# Fitting a nanobody to a barnacle lectin

Our target was a BRA-3-like lectin from the goose barnacle Pollicipes pollicipes. The site was a largely hydrophobic surface formed by a helix, neighbouring strands and loops.

The target sequence: MVWVASLLACLALPLATADAPTCPPGWTLLPTVGAGVVIGTCYYESDYESNWVSAKRTCEQFVHPEDPTIKGALASVHSLYENAFIFDNVTNSRNAWLGLNQRQNVGDWVWDDDTRVNFEFWLAGYPKADDGLDCVSQASPLQSRCGEWVNADCTTNVHFACEMAAKTA

The starting nanobody: EVQLVESGGGLVQAGGSLRLSCAASGSISDEQPVGWYRQAPGKQRVVVASIFPGGILFYSNSVKGRFTISRDNAKNTVYLQMNSLKPEDTAVYYCWLFDDDHGFYWGQGTQVTVSS

Predicted starting complex, target first:
Amino acid sequence: MVWVASLLACLALPLATADAPTCPPGWTLLPTVGAGVVIGTCYYESDYESNWVSAKRTCEQFVHPEDPTIKGALASVHSLYENAFIFDNVTNSRNAWLGLNQRQNVGDWVWDDDTRVNFEFWLAGYPKADDGLDCVSQASPLQSRCGEWVNADCTTNVHFACEMAAKTA
Amino acid sequence: EVQLVESGGGLVQAGGSLRLSCAASGSISDEQPVGWYRQAPGKQRVVVASIFPGGILFYSNSVKGRFTISRDNAKNTVYLQMNSLKPEDTAVYYCWLFDDDHGFYWGQGTQVTVSS
């Protein structure tokens, strides 16, 4: 019975001191909360412009150096918090590809990492219905105010944002 | 609209302590994430500590055990208690608050310099 009291004391202390999630060198951590615990997403912005398909391929080649099962993808966005962080702190408000696309089926917007589309932040008047505008970027201040999204021709060269899960301790 | 003003920075010897304050010009609530970032010269802004809704705390590994974030909503103020300071803690420290309607609010920054 003595051991039960010791376990309760230990549980109170570790909750305040758990190790933070980590990102690869050169990637930026966004801590978030999932199910009452801190989790994280790591972001990377390209130092060059690319079309969407090449950007996707580049992001997918990244691997977390501390856990090779964690791989990169073009960024998916699931809240205003994530969108604003990317705009302000990752891309420095440059026009940048996100993983949102309708390349498989026009009218069916999907994240390239297969996460659920549960948040949208389109610029007013977007998405455009025109042919061939099948990839989505977070628009720069030349076009948007808060990193709203626009669809564009996937062959357009812009910067791009990659993501991967942060490694938990 | 909210403005954030940091204070309490300065020069301190290694091993010393400082307390940073971040005064908000409007009401802040427990539903708004708040925190501190820091930026050393020539480097990207990096996370230091955050308070999320529900009182959930985050500390980066480099500061955990040495720094304590707290908030006082009645005073519209966020605090960062920094103990056992090291030269690598030298940076401009920025307070931030996130709002669902506006996005991030950032303070102007306060310089912390830790001499050996």

Every structure and binding effect here was computed, not measured in a laboratory. Numbering ran sequentially along each chain, with no antibody scheme.

At the outset, the binder's CDR2 loop laid Phe52, Ile56 and Phe58 around the target's Pro31 and Val33, while Phe98 and Phe104 of CDR3 met the helix around target Tyr81. Each candidate was made from the best design so far, which we'll call the parent.

## F58Y

Relative to the parent, F58Y left the predicted association essentially unaltered. Either ring lay against target Ala20, Leu29, Pro31 and Val38, so the hydroxyl seemed tolerated but unhelpful. Phe58 stayed.

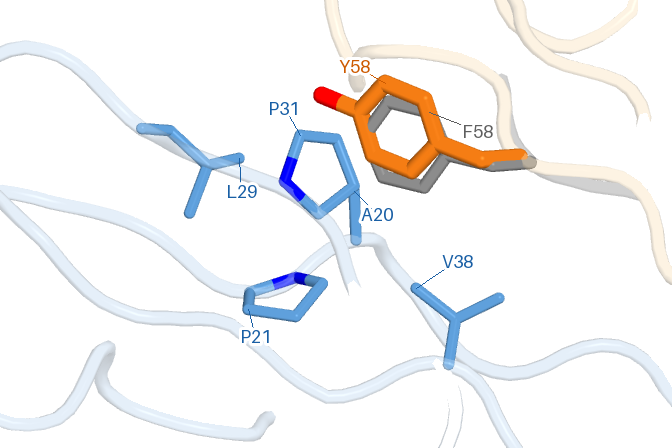
F58Y near target Ala20, Leu29, Pro31 and Val38, with the old side chain gray, the new one orange and target residues blue. In every panel, a dashed line is a polar contact in that particular model; only those that persist from model to model count as bonds in the text.

## Q32N and D101S

In sum, Q32N with D101S was a predicted improvement, and became the parent. These mutations shortened a CDR1 amide and removed a CDR3 negative charge. Neither position touched the target steadily, before or after, so contacts didn't explain the gain, and we couldn't credit either mutation alone.

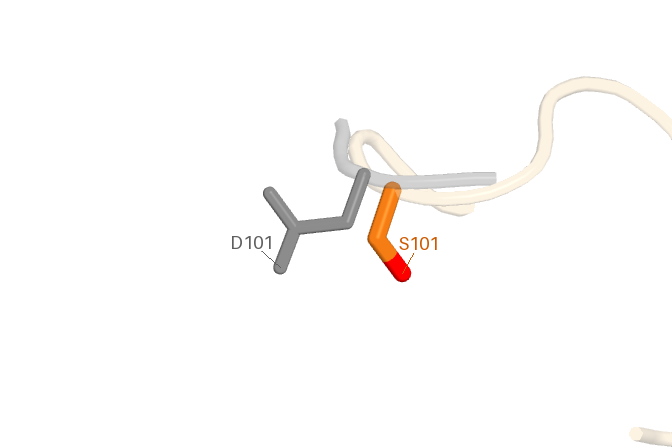
D101S, with no target residue near enough to draw.

## F104R

The F104R candidate looked like a far worse binder than its parent in the model, and was dropped. Phe104 had rested on target Tyr81, Ala84 and Phe85; with arginine, the nanobody couldn't be placed reliably. A charge probably suited that hydrophobic helix face poorly.

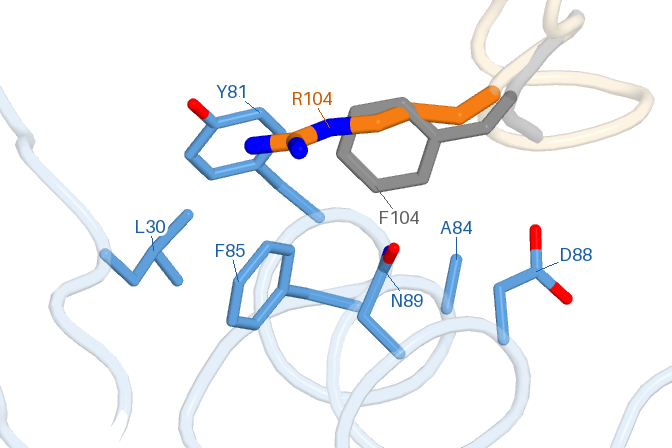
F104R laid onto the parent's pose, near target Tyr81, Ala84 and Phe85.

## F52N and I56L

Set against the parent, F52N with I56L showed far inferior predicted binding and was discarded. Phe52 had covered target Pro31 and Val33, and Ile56 had met Val33 and Gly36. Now no dependable pose emerged. Trading a ring for a small polar amide plausibly cost packing, though the differently branched leucine may have contributed.

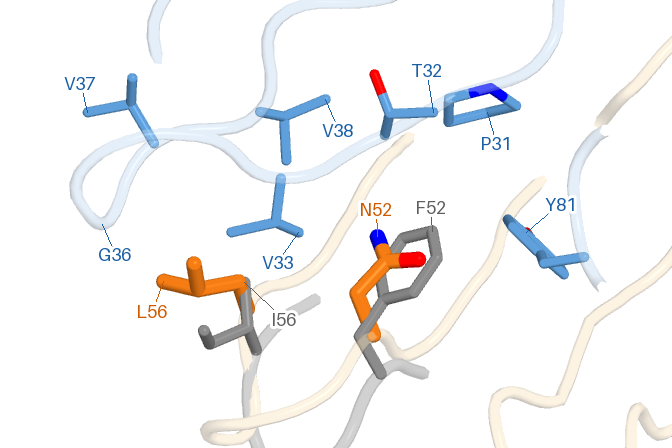
F52N and I56L near target Pro31, Val33 and Gly36.

## F52L

Compared with the parent, F52L weakened the computed association, so Phe52 remained. Leucine still reached target Pro31 and Val33, but binder Tyr37 lost a hydrogen bond to the backbone of target Leu29. Apparently, being hydrophobic wasn't enough here.

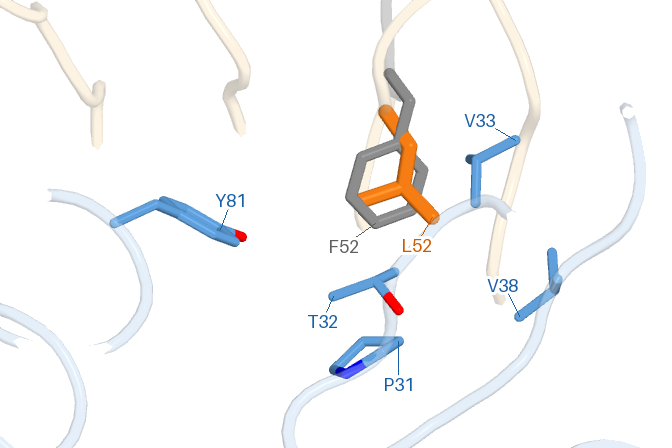
F52L beside target Pro31, Thr32 and Val33.

## F58R

The verdict on F58R was a large predicted setback, and the parent stood. Phe58 had nestled among target Ala20, Pro31 and Val38, whereas the candidate had no convincing pose. Those nonpolar neighbours presumably offered nothing to offset burying a charge.

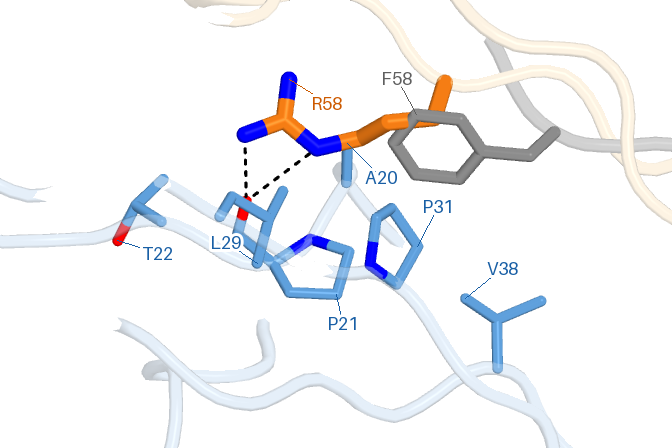
F58R among target Ala20, Pro31 and Val38.

## F98R

As modelled, F98R appeared to bind much worse than the parent and wasn't kept. Phe98 had leaned on target Leu80 and Tyr81; with arginine, the binding arrangement became uncertain. Again, a flexible, charged side chain seemed a poor substitute for a ring.

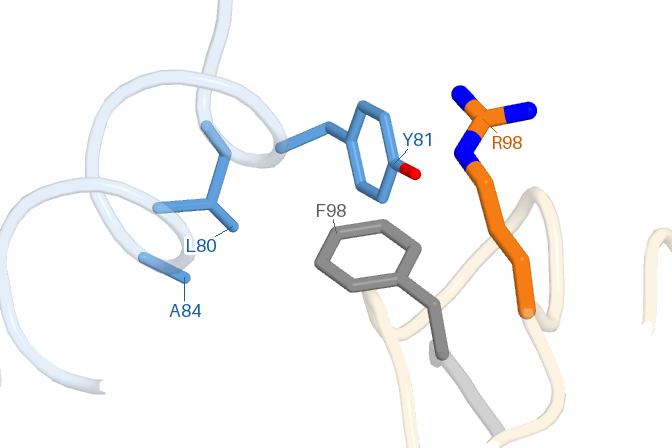
F98R near target Leu80, Tyr81 and Ala84.

## F58L and Y59F

Weighed against the parent, F58L with Y59F was about indistinguishable in predicted binding, so the parent stayed. Leu58 kept the contacts with target Ala20, Pro31 and Val38 and added Ala18. Where binder Tyr59 had grazed Ala20, Phe59 formed backbone hydrogen bonds with Ala18 and Ala20.

Binder Leu57 also met target Leu15 and paired its backbone with Ala16 and Ala18. However, binder Asn61 and Lys64 lost their hydrogen bonds to that loop, so one grip may simply have replaced another.

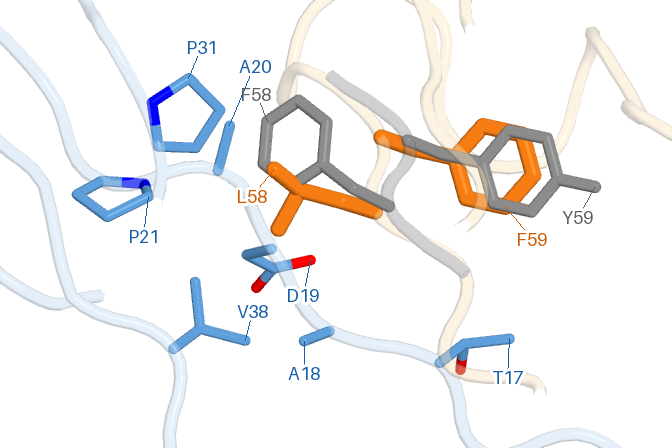
F58L and Y59F beside target Ala18, Ala20 and Pro31.

## F98H

Relative to the parent, F98H greatly weakened the predicted association and was set aside. Histidine retained target Tyr81 but lost Leu80, suggesting that a smaller, more polar ring couldn't cover this patch.

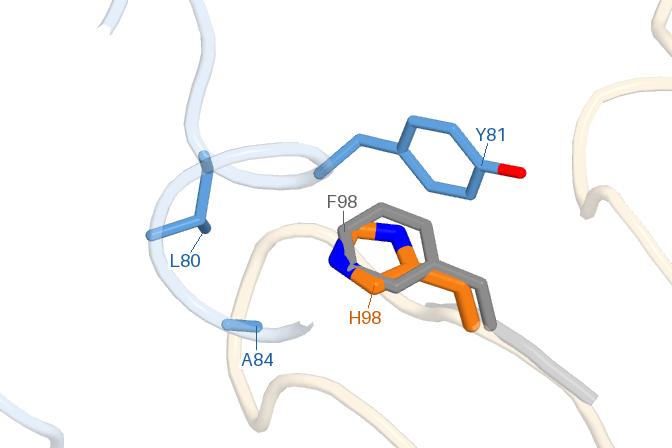
F98H beside target Leu80 and Tyr81.

## W96M

W96M amounted to a large predicted improvement, giving us a new parent. Both tryptophan and methionine only brushed target Tyr81, but binder Pro33 and Phe52 now settled against it. Perhaps the slimmer, flexible side chain let them close in.

The gain came despite losing binder Tyr37's hydrogen bond to target Leu29, along with contacts from binder Gln44 to target Gly26 and binder Trp106 to target Asn89.

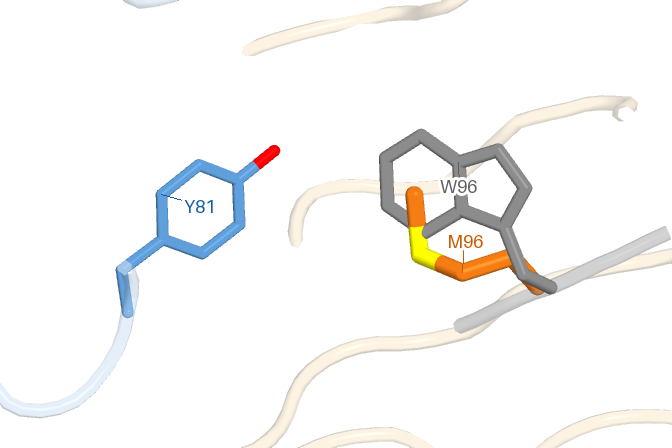
W96M near target Tyr81.

## F52H and L57V

The candidate with F52H and L57V looked far worse than its parent in predicted binding, and went no further. His52 held target Pro31 and Val33 but gave up Thr32 and Tyr81, while binder Trp106 lost its hydrogen bond to target Asp88. Position 57 merely skimmed target Val38 either way, which cast suspicion on histidine.

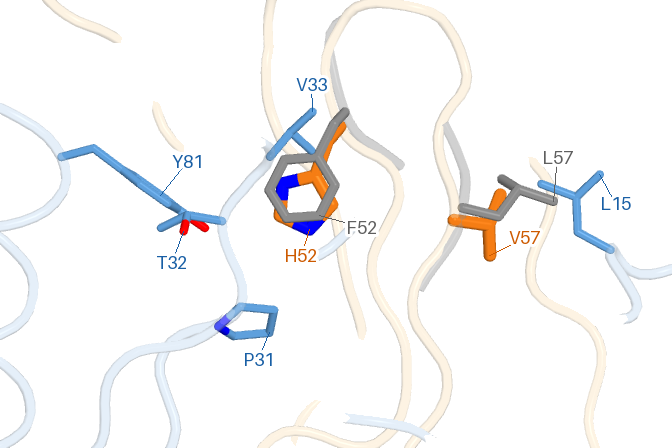
F52H and L57V near target Leu15, Pro31, Val33 and Tyr81.

## F58L

Set beside the parent, F58L alone was far inferior in computed binding and was dropped. Leucine kept target Ala20 and Pro31 but lost Leu29 and Val38. Binder Val47 left Pro31, and binder Pro33 and Phe52 left Tyr81. New contacts, including backbone hydrogen bonds from binder Leu57, evidently didn't compensate.

Why had leucine been tolerated earlier? That candidate carried Y59F and lacked W96M, and either difference could have mattered.

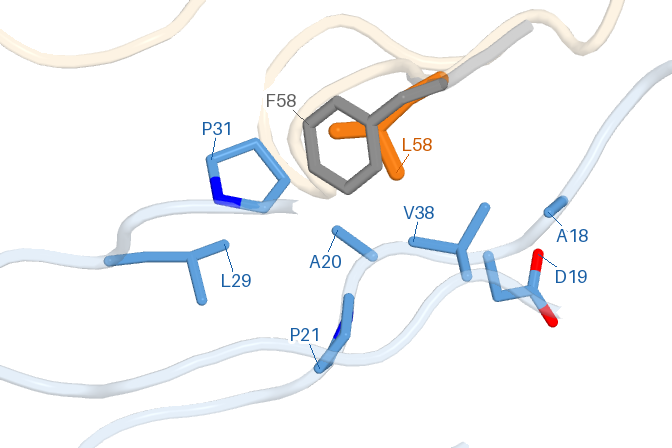
F58L among target Ala20, Leu29, Pro31 and Val38.

## F52Y

Compared with the parent, F52Y sharply weakened the modelled association and wasn't adopted. Tyrosine gained hydrogen bonds to target Tyr81 and the Pro31 backbone, yet stopped packing against Thr32 and Tyr81. Binder Pro33 lost Tyr81 too. Accommodating the hydroxyl probably cost more than its bonds repaid.

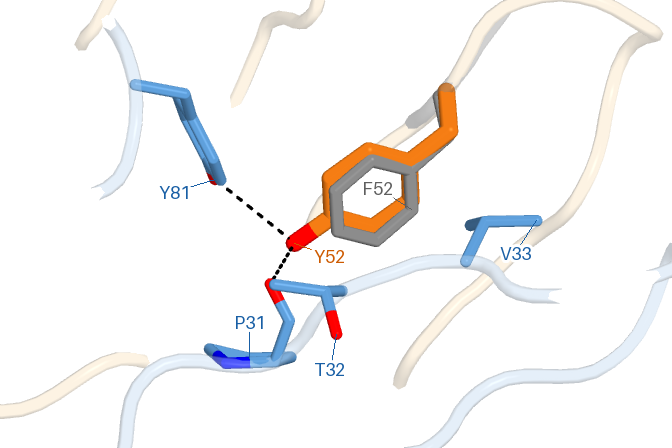
F52Y beside target Pro31, Thr32, Val33 and Tyr81.

## F52H

For F52H alone, the result was a large predicted setback, leaving the parent in place. The smaller, polar ring again lost target Thr32 and Tyr81, and binder Trp106 lost its bond to target Asp88. Histidine thus did its damage without L57V.

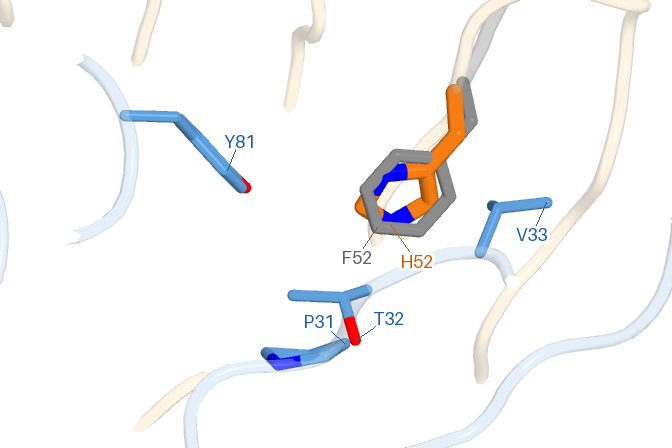
F52H near target Pro31, Thr32, Val33 and Tyr81.

## F58L and F104W

The F58L and F104W candidate was predicted to be a much poorer binder than the parent, and was discarded. Trp104 kept the helix contacts, reached target Leu30 and hydrogen-bonded to the backbone of target Tyr81. But Leu58 again lost target Leu29 and Val38, with the same losses elsewhere. Since F58L alone had fared badly, tryptophan's own effect remained unresolved.

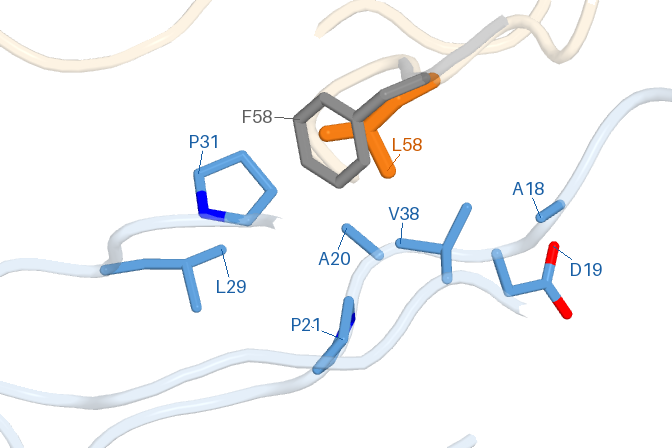
F58L near target Ala20, Leu29, Pro31 and Val38.

## F98I and F104I

Judged against the parent, F98I with F104I had far inferior predicted binding, and neither was kept. Ile98 lost target Leu80, while Ile104 still touched Tyr81, Ala84 and Phe85. Binder Pro33 and Phe52 came away from Tyr81. Branched side chains may have fitted the helix less well than flat rings, though we couldn't apportion the blame.

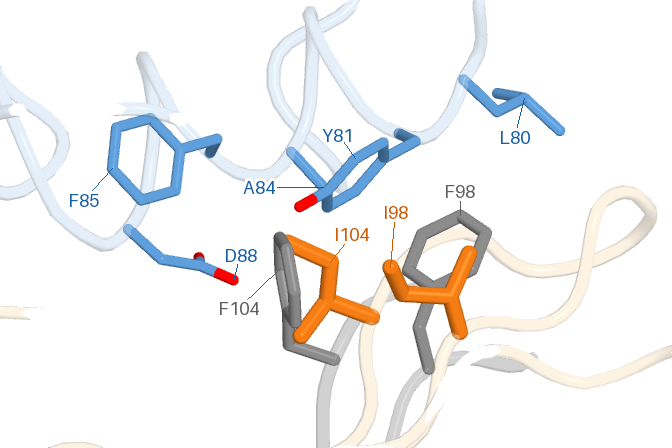
F98I and F104I beside target Leu80, Tyr81, Ala84 and Phe85.

## Q32N, W96M and D101S together

The best design carried Q32N, W96M and D101S. It had a confidently modelled interface and was predicted to bind far better than the start.

Its sequence: EVQLVESGGGLVQAGGSLRLSCAASGSISDENPVGWYRQAPGKQRVVVASIFPGGILFYSNSVKGRFTISRDNAKNTVYLQMNSLKPEDTAVYYCMLFDDSHGFYWGQGTQVTVSS

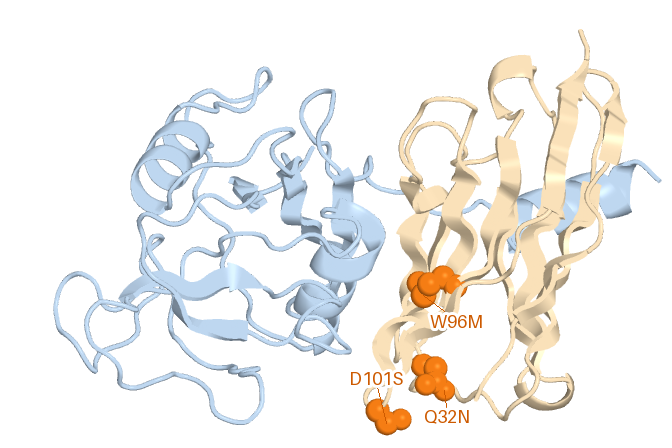
The final complex, with the target pale blue, the binder pale orange and the Q32N, W96M and D101S side chains as orange spheres.

So what did this target want? The predictions favored hydrophobic rings on both parts of the site. On the helix, binder Phe98 covered target Leu80 and Tyr81, and binder Phe104 covered Tyr81, Ala84 and Phe85. On the strands, binder position 58 accepted phenylalanine or, in the starting design, tyrosine. Position 52, bridging to the helix, preferred phenylalanine to every replacement tried. Around this core, the binder's Gln44, Arg45, Asn61, Lys64 and Trp106 supplied hydrogen bonds, though none was mutated.

The predictions also favored methionine over tryptophan at binder position 96, and Asn32 with Ser101, all with little or no direct contact. They argued against arginine at 58, 98 or 104, against shrinking the core rings, and against trading close packing around target Tyr81 for extra hydrogen bonds.